Reshaping a minibinder against a cupin from Prosthecomicrobium hirschii

The surface this binder covers is a mostly hydrophobic patch of beta strands, edged by a short helix and by loops that carry several charged side chains. It belongs to a cupin domain-containing protein from Prosthecomicrobium hirschii. The binder, an 85-residue minibinder, lays its second and third helices across the patch. All the structures and binding effects described here come from computation, not from measurement.

The target sequence: MSTPGVGPGRRPAILIDTVRRPGTGWAEDIRSCHHGAMTNLLDANLLDANLLDGCPDRPLADEIFSEILARDGMRIERIVSTGQATPAEAPWDQDHDEWVLLLAGSASLRLDGEADRILRPGDHAFIPARRRHWVLWTDPARPTVWLAVHWPPKSA

The starting binder: NGFGKFLEKLDDLFDEYFPDDDLTEEEYREFFRKFLRILKEFFEEYLENGSEFTDDAIKVLRMILLFLAKAARRYEEQQEEEKKQ

Here is the predicted structure of the unmutated complex.
């Protein structure tokens, strides 16, 4: 089992990764042991990466977030879960809209005020800005791979 | 429409990889790479013109993601069939 904060030797070979925790916002606001001054560079090389490569071969303490593209408030990232769940007392709460797609594995997603959803590969969800949400569980037997797209909400 | 070309590219991509034959893992990975290039071209064209992310652009993005979702589901179904005993 890896130590908290993800050690250097546990990174996927293809993607630069970060560790984020629920309830604290976007990864740029929380630094992990991988990225004190580390910058994720988005260019043509990241477009050649395979989203299914570089998954861990055993569970990790934290999810892995890999930035694929970030531009003018728009972000696309890959997320790998290995059985993690969002603590009930620390929901995700973000100031931008998110569209998330599950590419492998399985998970359950709760948006505040809505019924729980079970997600399988091909399933997706829209998470409005400021909507508290939890990942109630992720597949305990295989990696869960998500693609997440974030963008600013419409002006109020 | 100005974004219809991306949907046409996605239709063509889907037809190239998911006609009737099962995909190898390598072919499925190549589908993802081509999909990401189309997605990048969409964002670059939209952002290069200085537009804010409008309702219409969001609708097109959702349709683009639905193509990927369909591909992911079909590949999962293939994998499930391969596991049957």

Each mutant is built on, and compared with, the best design so far, called the template. Changes are always in the binder.

The first mutant changes R to Q at position 62 and A to K at position 72, and it ranks far worse. Both sit on helix 3, where R62 grazes the target's W99 and F126, and A72 rests against target L103. Lysine's charge may suit that leucine poorly, but the model cannot place the mutant reliably, so its contacts are unknown.

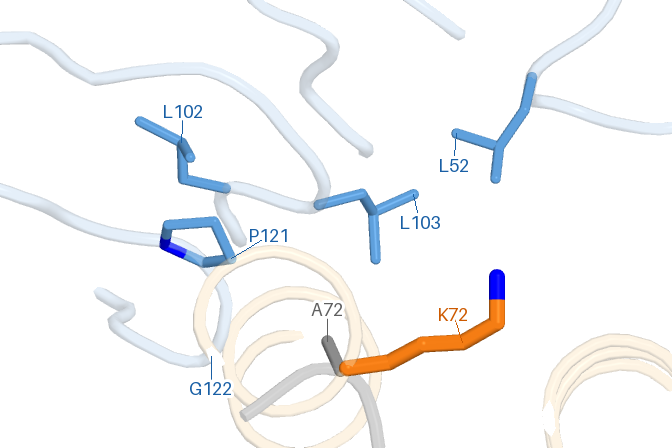
A to K at position 72, overlaid on the template's pose, with the old side chain gray, the new one orange, and target L52, L103 and P121 blue. In every panel, a dashed line is a polar contact in that particular model; the text follows the consensus of the predictions, so the two can differ.

With L to I at position 61 and A to M at position 69, binding becomes much less likely by the model, and no dependable complex emerges. The binder's L61 only brushes target V149, while its A69 sits against target L101 and G122. Methionine may be too long for that space.

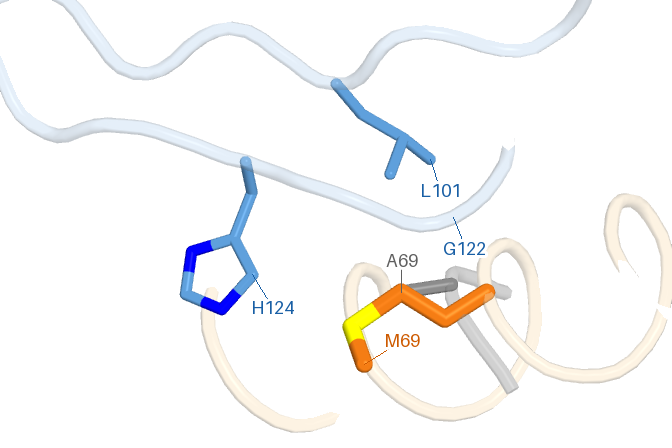
A to M at position 69, with target L101, G122 and H124.

Pairing L to I at position 61 with L to V at position 66 gives a much lower predicted affinity. In the template, L66 lies against target H124. Both new residues branch close to the backbone, which helices tend to dislike, and valine has less reach. Either could matter, though the mutant's placement is too uncertain to tell.

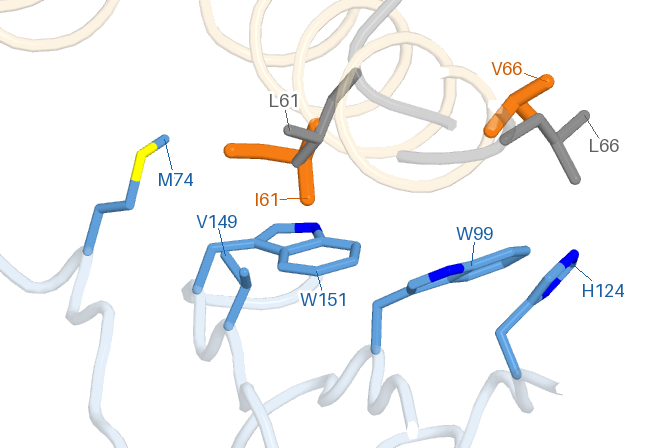
L to I at position 61 and L to V at position 66, with target W99, H124, V149 and W151.

Next come R to Y at position 37 and R to M at position 73. This mutant ranks far worse and has no clear binding mode. On helix 2, it gives up R37's salt bridge to target D48. On helix 3, it removes a positive charge near the target's R120, but any relief from repulsion is apparently outweighed.

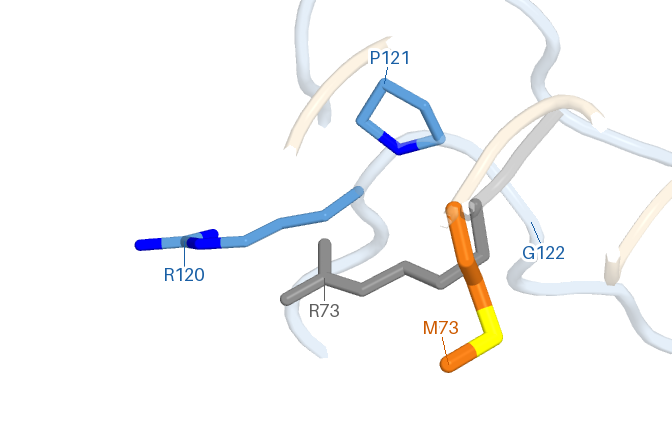
R to M at position 73, with target R120, P121 and G122.

A mutant with L to Y at position 68 and A to L at position 69 is predicted to bind much more weakly. The original pair covers the target's L101, L103 and G122. No trustworthy structure shows the replacements, but two larger neighbors could plausibly hold helix 3 away from the strands.

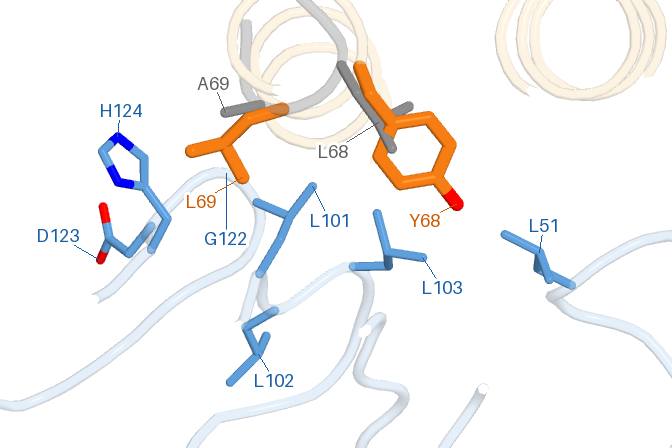
L to Y at position 68 and A to L at position 69, overlaid on the template's pose, with target L101, L103 and G122.

Changing Y to T at position 28 and R to V at position 73 ranks far worse, leaving the complex unresolved. The binder's Y28 leans on target L52, which a short threonine may not reach. Position 73 loses its arginine again, so that residue may be more useful than its closeness to target R120 suggests.

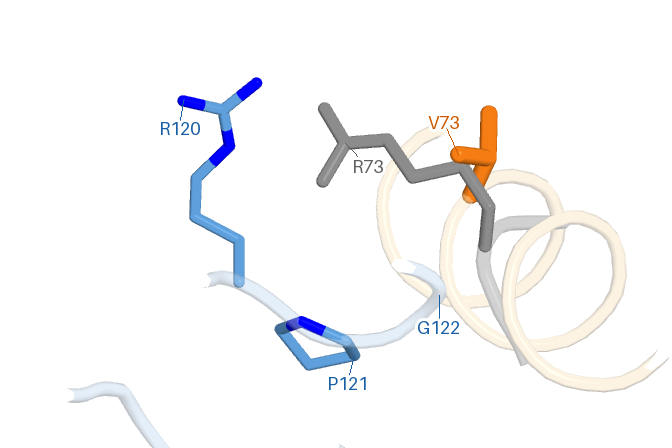
R to V at position 73, overlaid on the template's pose, with target R120, P121 and G122.

For L to S at position 36 with A to M at position 69, predicted affinity is much lower. The binder's L36 meets target L51, a greasy contact that small, polar serine is unlikely to replace. The new contacts cannot be read. Every mutant enlarging A69 has fared badly, though always alongside another change.

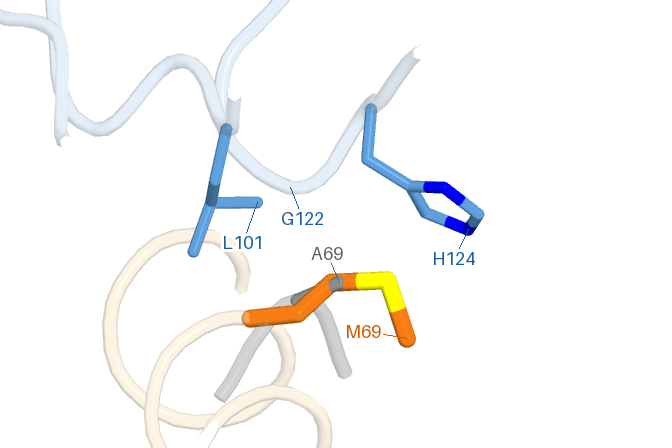
A to M at position 69, beside target L101, G122 and H124.

The next mutant carries F to I at position 43 and A to V at position 72, and it is predicted to bind more tightly. On helix 2, I43 keeps phenylalanine's contacts with target L69 and M74 but loses target I76. On helix 3, V72 keeps target L103 and also reaches P121 and G122, perhaps filling space that alanine leaves open. Elsewhere, binder R33 gains target L47, while binder L68 loses target L103, binder A69 loses target G122, and binder E76 loses its salt bridge to target R142. Both changes enter the template and share the credit.

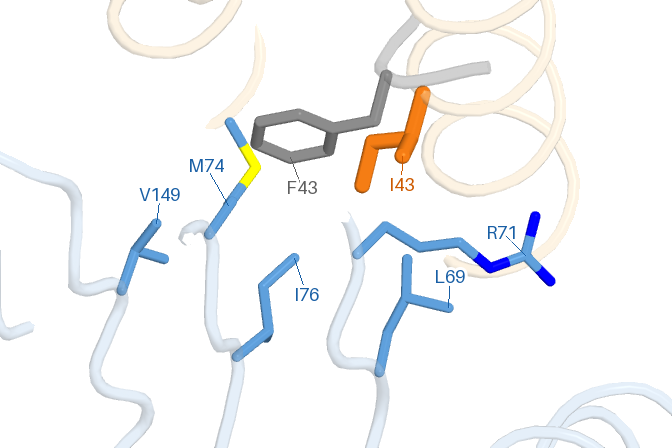
F to I at position 43, with target L69, M74 and I76.

With L to E at position 47 and F to Y at position 53, the design ranks far worse and cannot be placed with confidence. The template's L47 lies against target R71 and D72, and its loop residue F53 against target M74, W151 and P152. Glutamate could pair with the arginine but might be repelled by the aspartate, while tyrosine brings a hydroxyl into nonpolar surroundings.

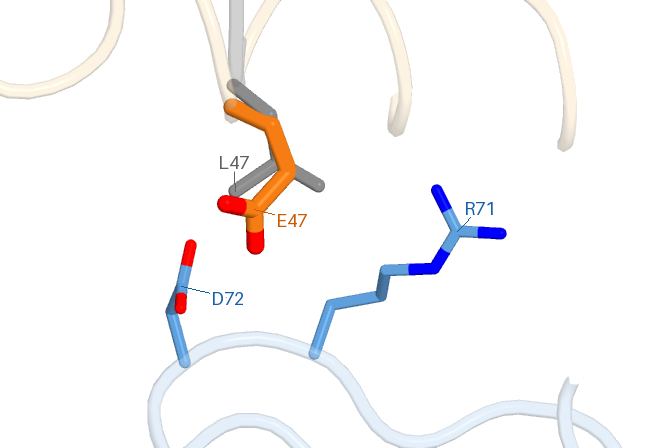
L to E at position 47, overlaid on the template's pose, with target R71 and D72.

Changing L to N at position 39 and R to W at position 62 makes binding much less likely, by the model. Binder L39 covers target I76, and binder R62 now rests on target F126. Asparagine may be too polar for the first site or tryptophan too bulky for the second; no reliable structure settles it.

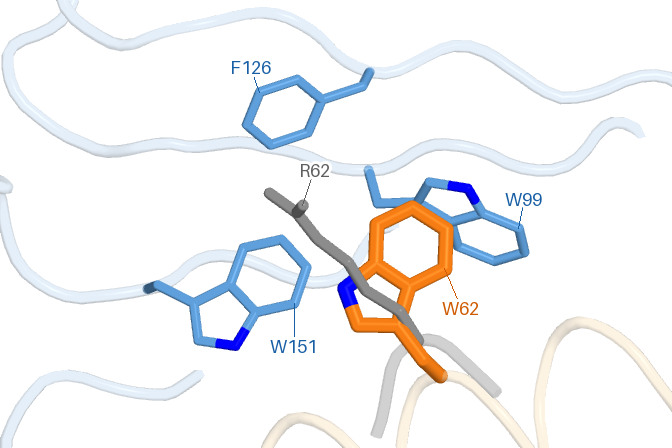
R to W at position 62, with target W99, F126 and W151.

The combination of L to F at position 68 and E to L at position 76 ranks far worse, with no convincing fit. In the template, L68 touches target L101 and E76 touches target P121. Both aromatics tried at position 68 appear in poor mutants, hinting that a ring fits badly there.

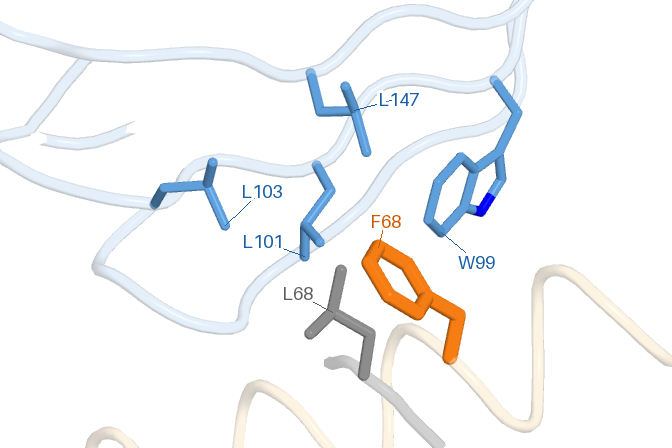
L to F at position 68, with target W99, L101, L103 and L147.

After L to I at position 39 and R to Q at position 62, predicted affinity is about the same. Contacts loosen: I39 only skims target I76, Q62 skims target F126 and W151, and binder R33 loses target L47. The template stays. Since glutamine is tolerated here, lysine at position 72 becomes the likelier problem in the first mutant, although the background differs.

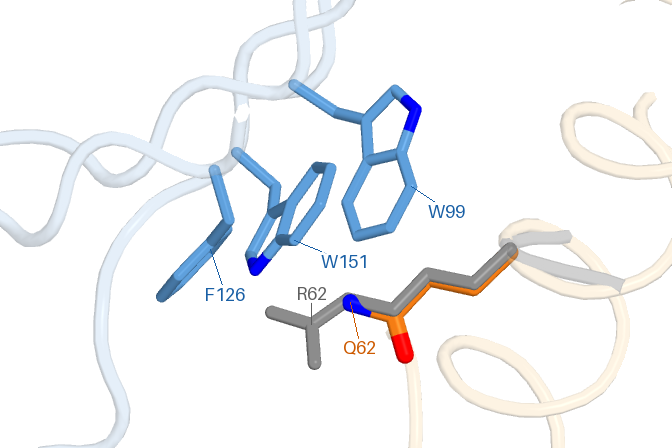
R to Q at position 62, with target W99, F126 and W151.

A mutant with F to Y at position 53 and L to A at position 65 is predicted to bind much more weakly. The binder's L65 sits against target W99 and V149, where alanine would probably leave a hollow. Still, the mutant's arrangement is uncertain, and the tyrosine, seen in an earlier poor mutant, may contribute.

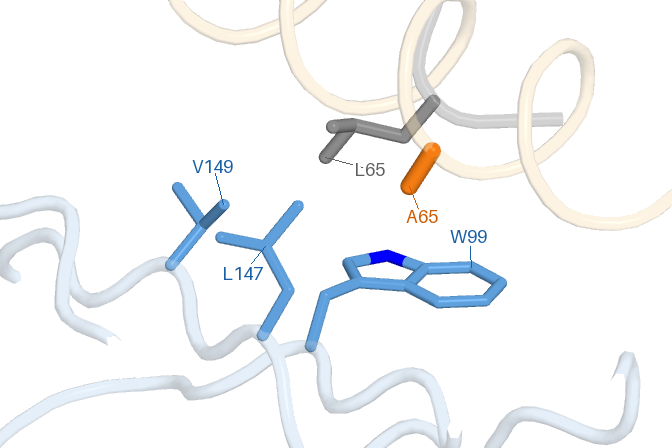
L to A at position 65, with target W99, L147 and V149.

Changing L to Y at position 36 and E to I at position 76 sharply lowers predicted affinity and yields no credible complex. The old residues contact target L51 and P121, respectively. Serine and tyrosine at position 36 have both accompanied large losses, consistent with a site that prefers a medium, nonpolar side chain.

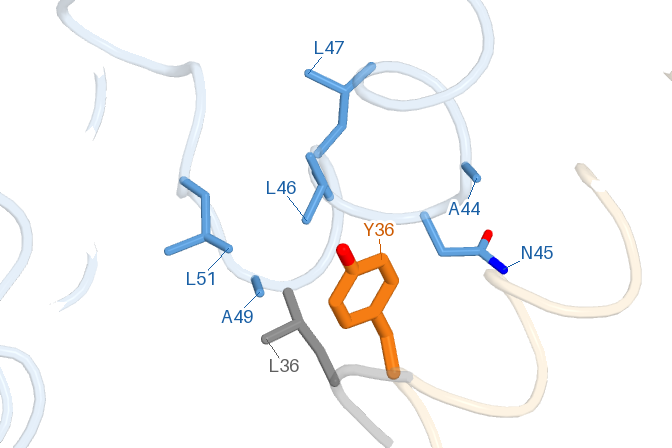
L to Y at position 36, with target L47, A49 and L51.

With R to K at position 29 and F to E at position 53, the mutant ranks far worse. The template's R29 touches target N50 and forms a salt bridge with target D53. Lysine preserves that charge, so suspicion falls on putting glutamate near the target's nonpolar M74 and W151, though the model offers no firm geometry.

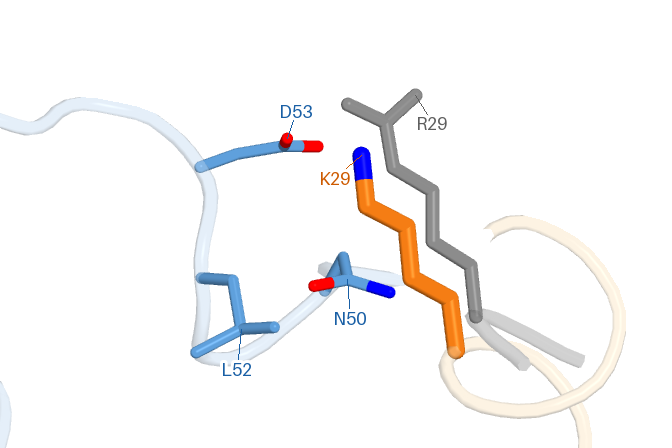
R to K at position 29, overlaid on the template's pose, with target N50, L52 and D53.

For F to L at position 32 with E to Y at position 76, predicted affinity is higher. Binder F32 touches target L51, L52 and L103, whereas L32 keeps only L52. Binder Y76 contacts target P121, as glutamate does. Aromatic rings often stack well on proline, but the contacts alone do not explain the gain. Both changes join the template.

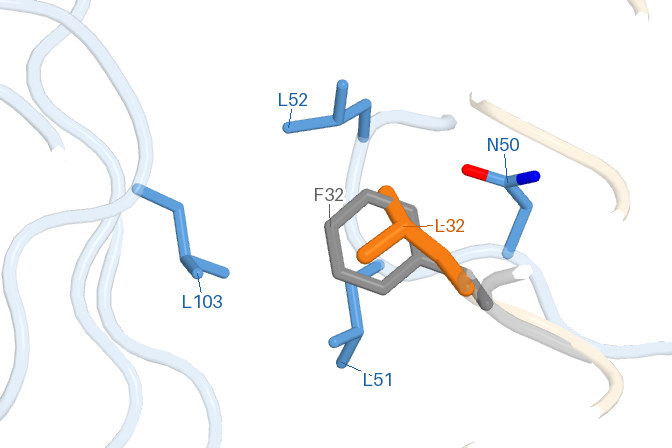
F to L at position 32, with target L51, L52 and L103.

Combining R to K at position 29 with F to A at position 35 ranks better. K29 keeps the backbone hydrogen bond to target N50 and the salt bridge to target D53, gives up another hydrogen bond to N50, and adds packing against D53. Position 35 has no lasting target contact before or after, so any effect there is probably indirect. Binder K40 and L47 gain target I68 and D72, respectively, while binder D55 and A69 lose target K154 and L101. Both changes are carried forward, and lysine's acceptance strengthens the case against glutamate at binder position 53.

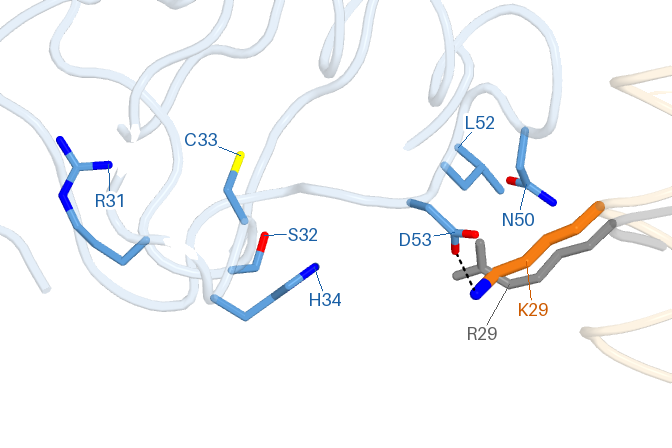
R to K at position 29, with target N50, L52 and D53.

Changing R to K at position 37 and F to M at position 53 leaves the ranking essentially unchanged. Neither position holds a steady target contact in this template or in the mutant, which may explain why changes preserving charge and hydrophobicity matter little. Binder R33 picks up target D48, but the template stays.

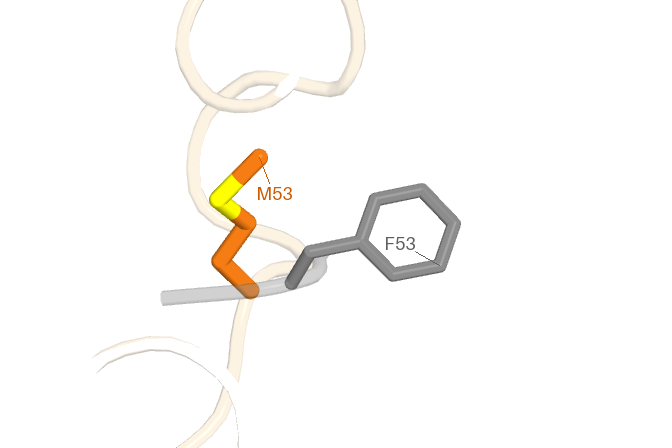
F to M at position 53, with no target residue near enough to show.

The best design overall carries K29, L32, A35, I43, V72 and Y76. It ranks far better than the start, and its interface is confidently predicted.

Its sequence: NGFGKFLEKLDDLFDEYFPDDDLTEEEYKEFLRKALRILKEFIEEYLENGSEFTDDAIKVLRMILLFLAKAVRRYYEQQEEEKKQ

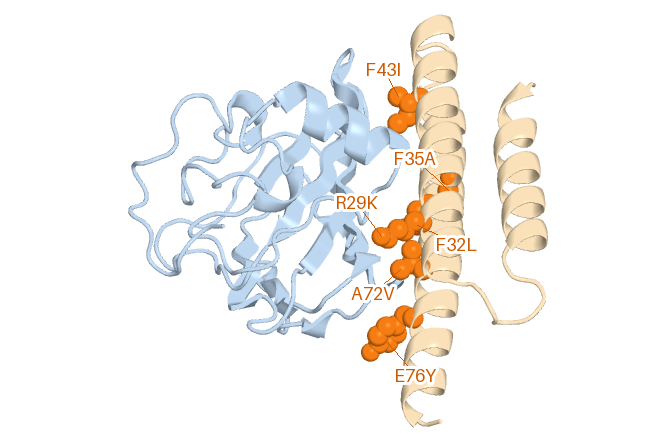
The final complex, with the target pale blue, the binder pale orange, and side chains that differ from the start as orange spheres.

The predictions favor two helices presenting mostly medium, aliphatic side chains. On binder helix 2, L32 and L36 meet the target's L52 and L51, while L39, I43 and L47 cover the strands around target M74 and I76. On helix 3, L61, L65, L66 and L68 cover target W151, W99, H124 and L101, with a small residue favored at position 69 and valine at 72. Aromatics and charges suit the rim: binder Y28 on target L52, binder Y76 on target P121, and binder K29, K40 and R73 pairing with target D53, D48 and D123, respectively.

Because the changes come in pairs, the cautions are inferences. In the binder, the predictions favor avoiding bulk at 69, rings at 68, charge at 47, 53 or 72, polar residues at 36 or 39, and shortened side chains at 28, 65, 66 or 73.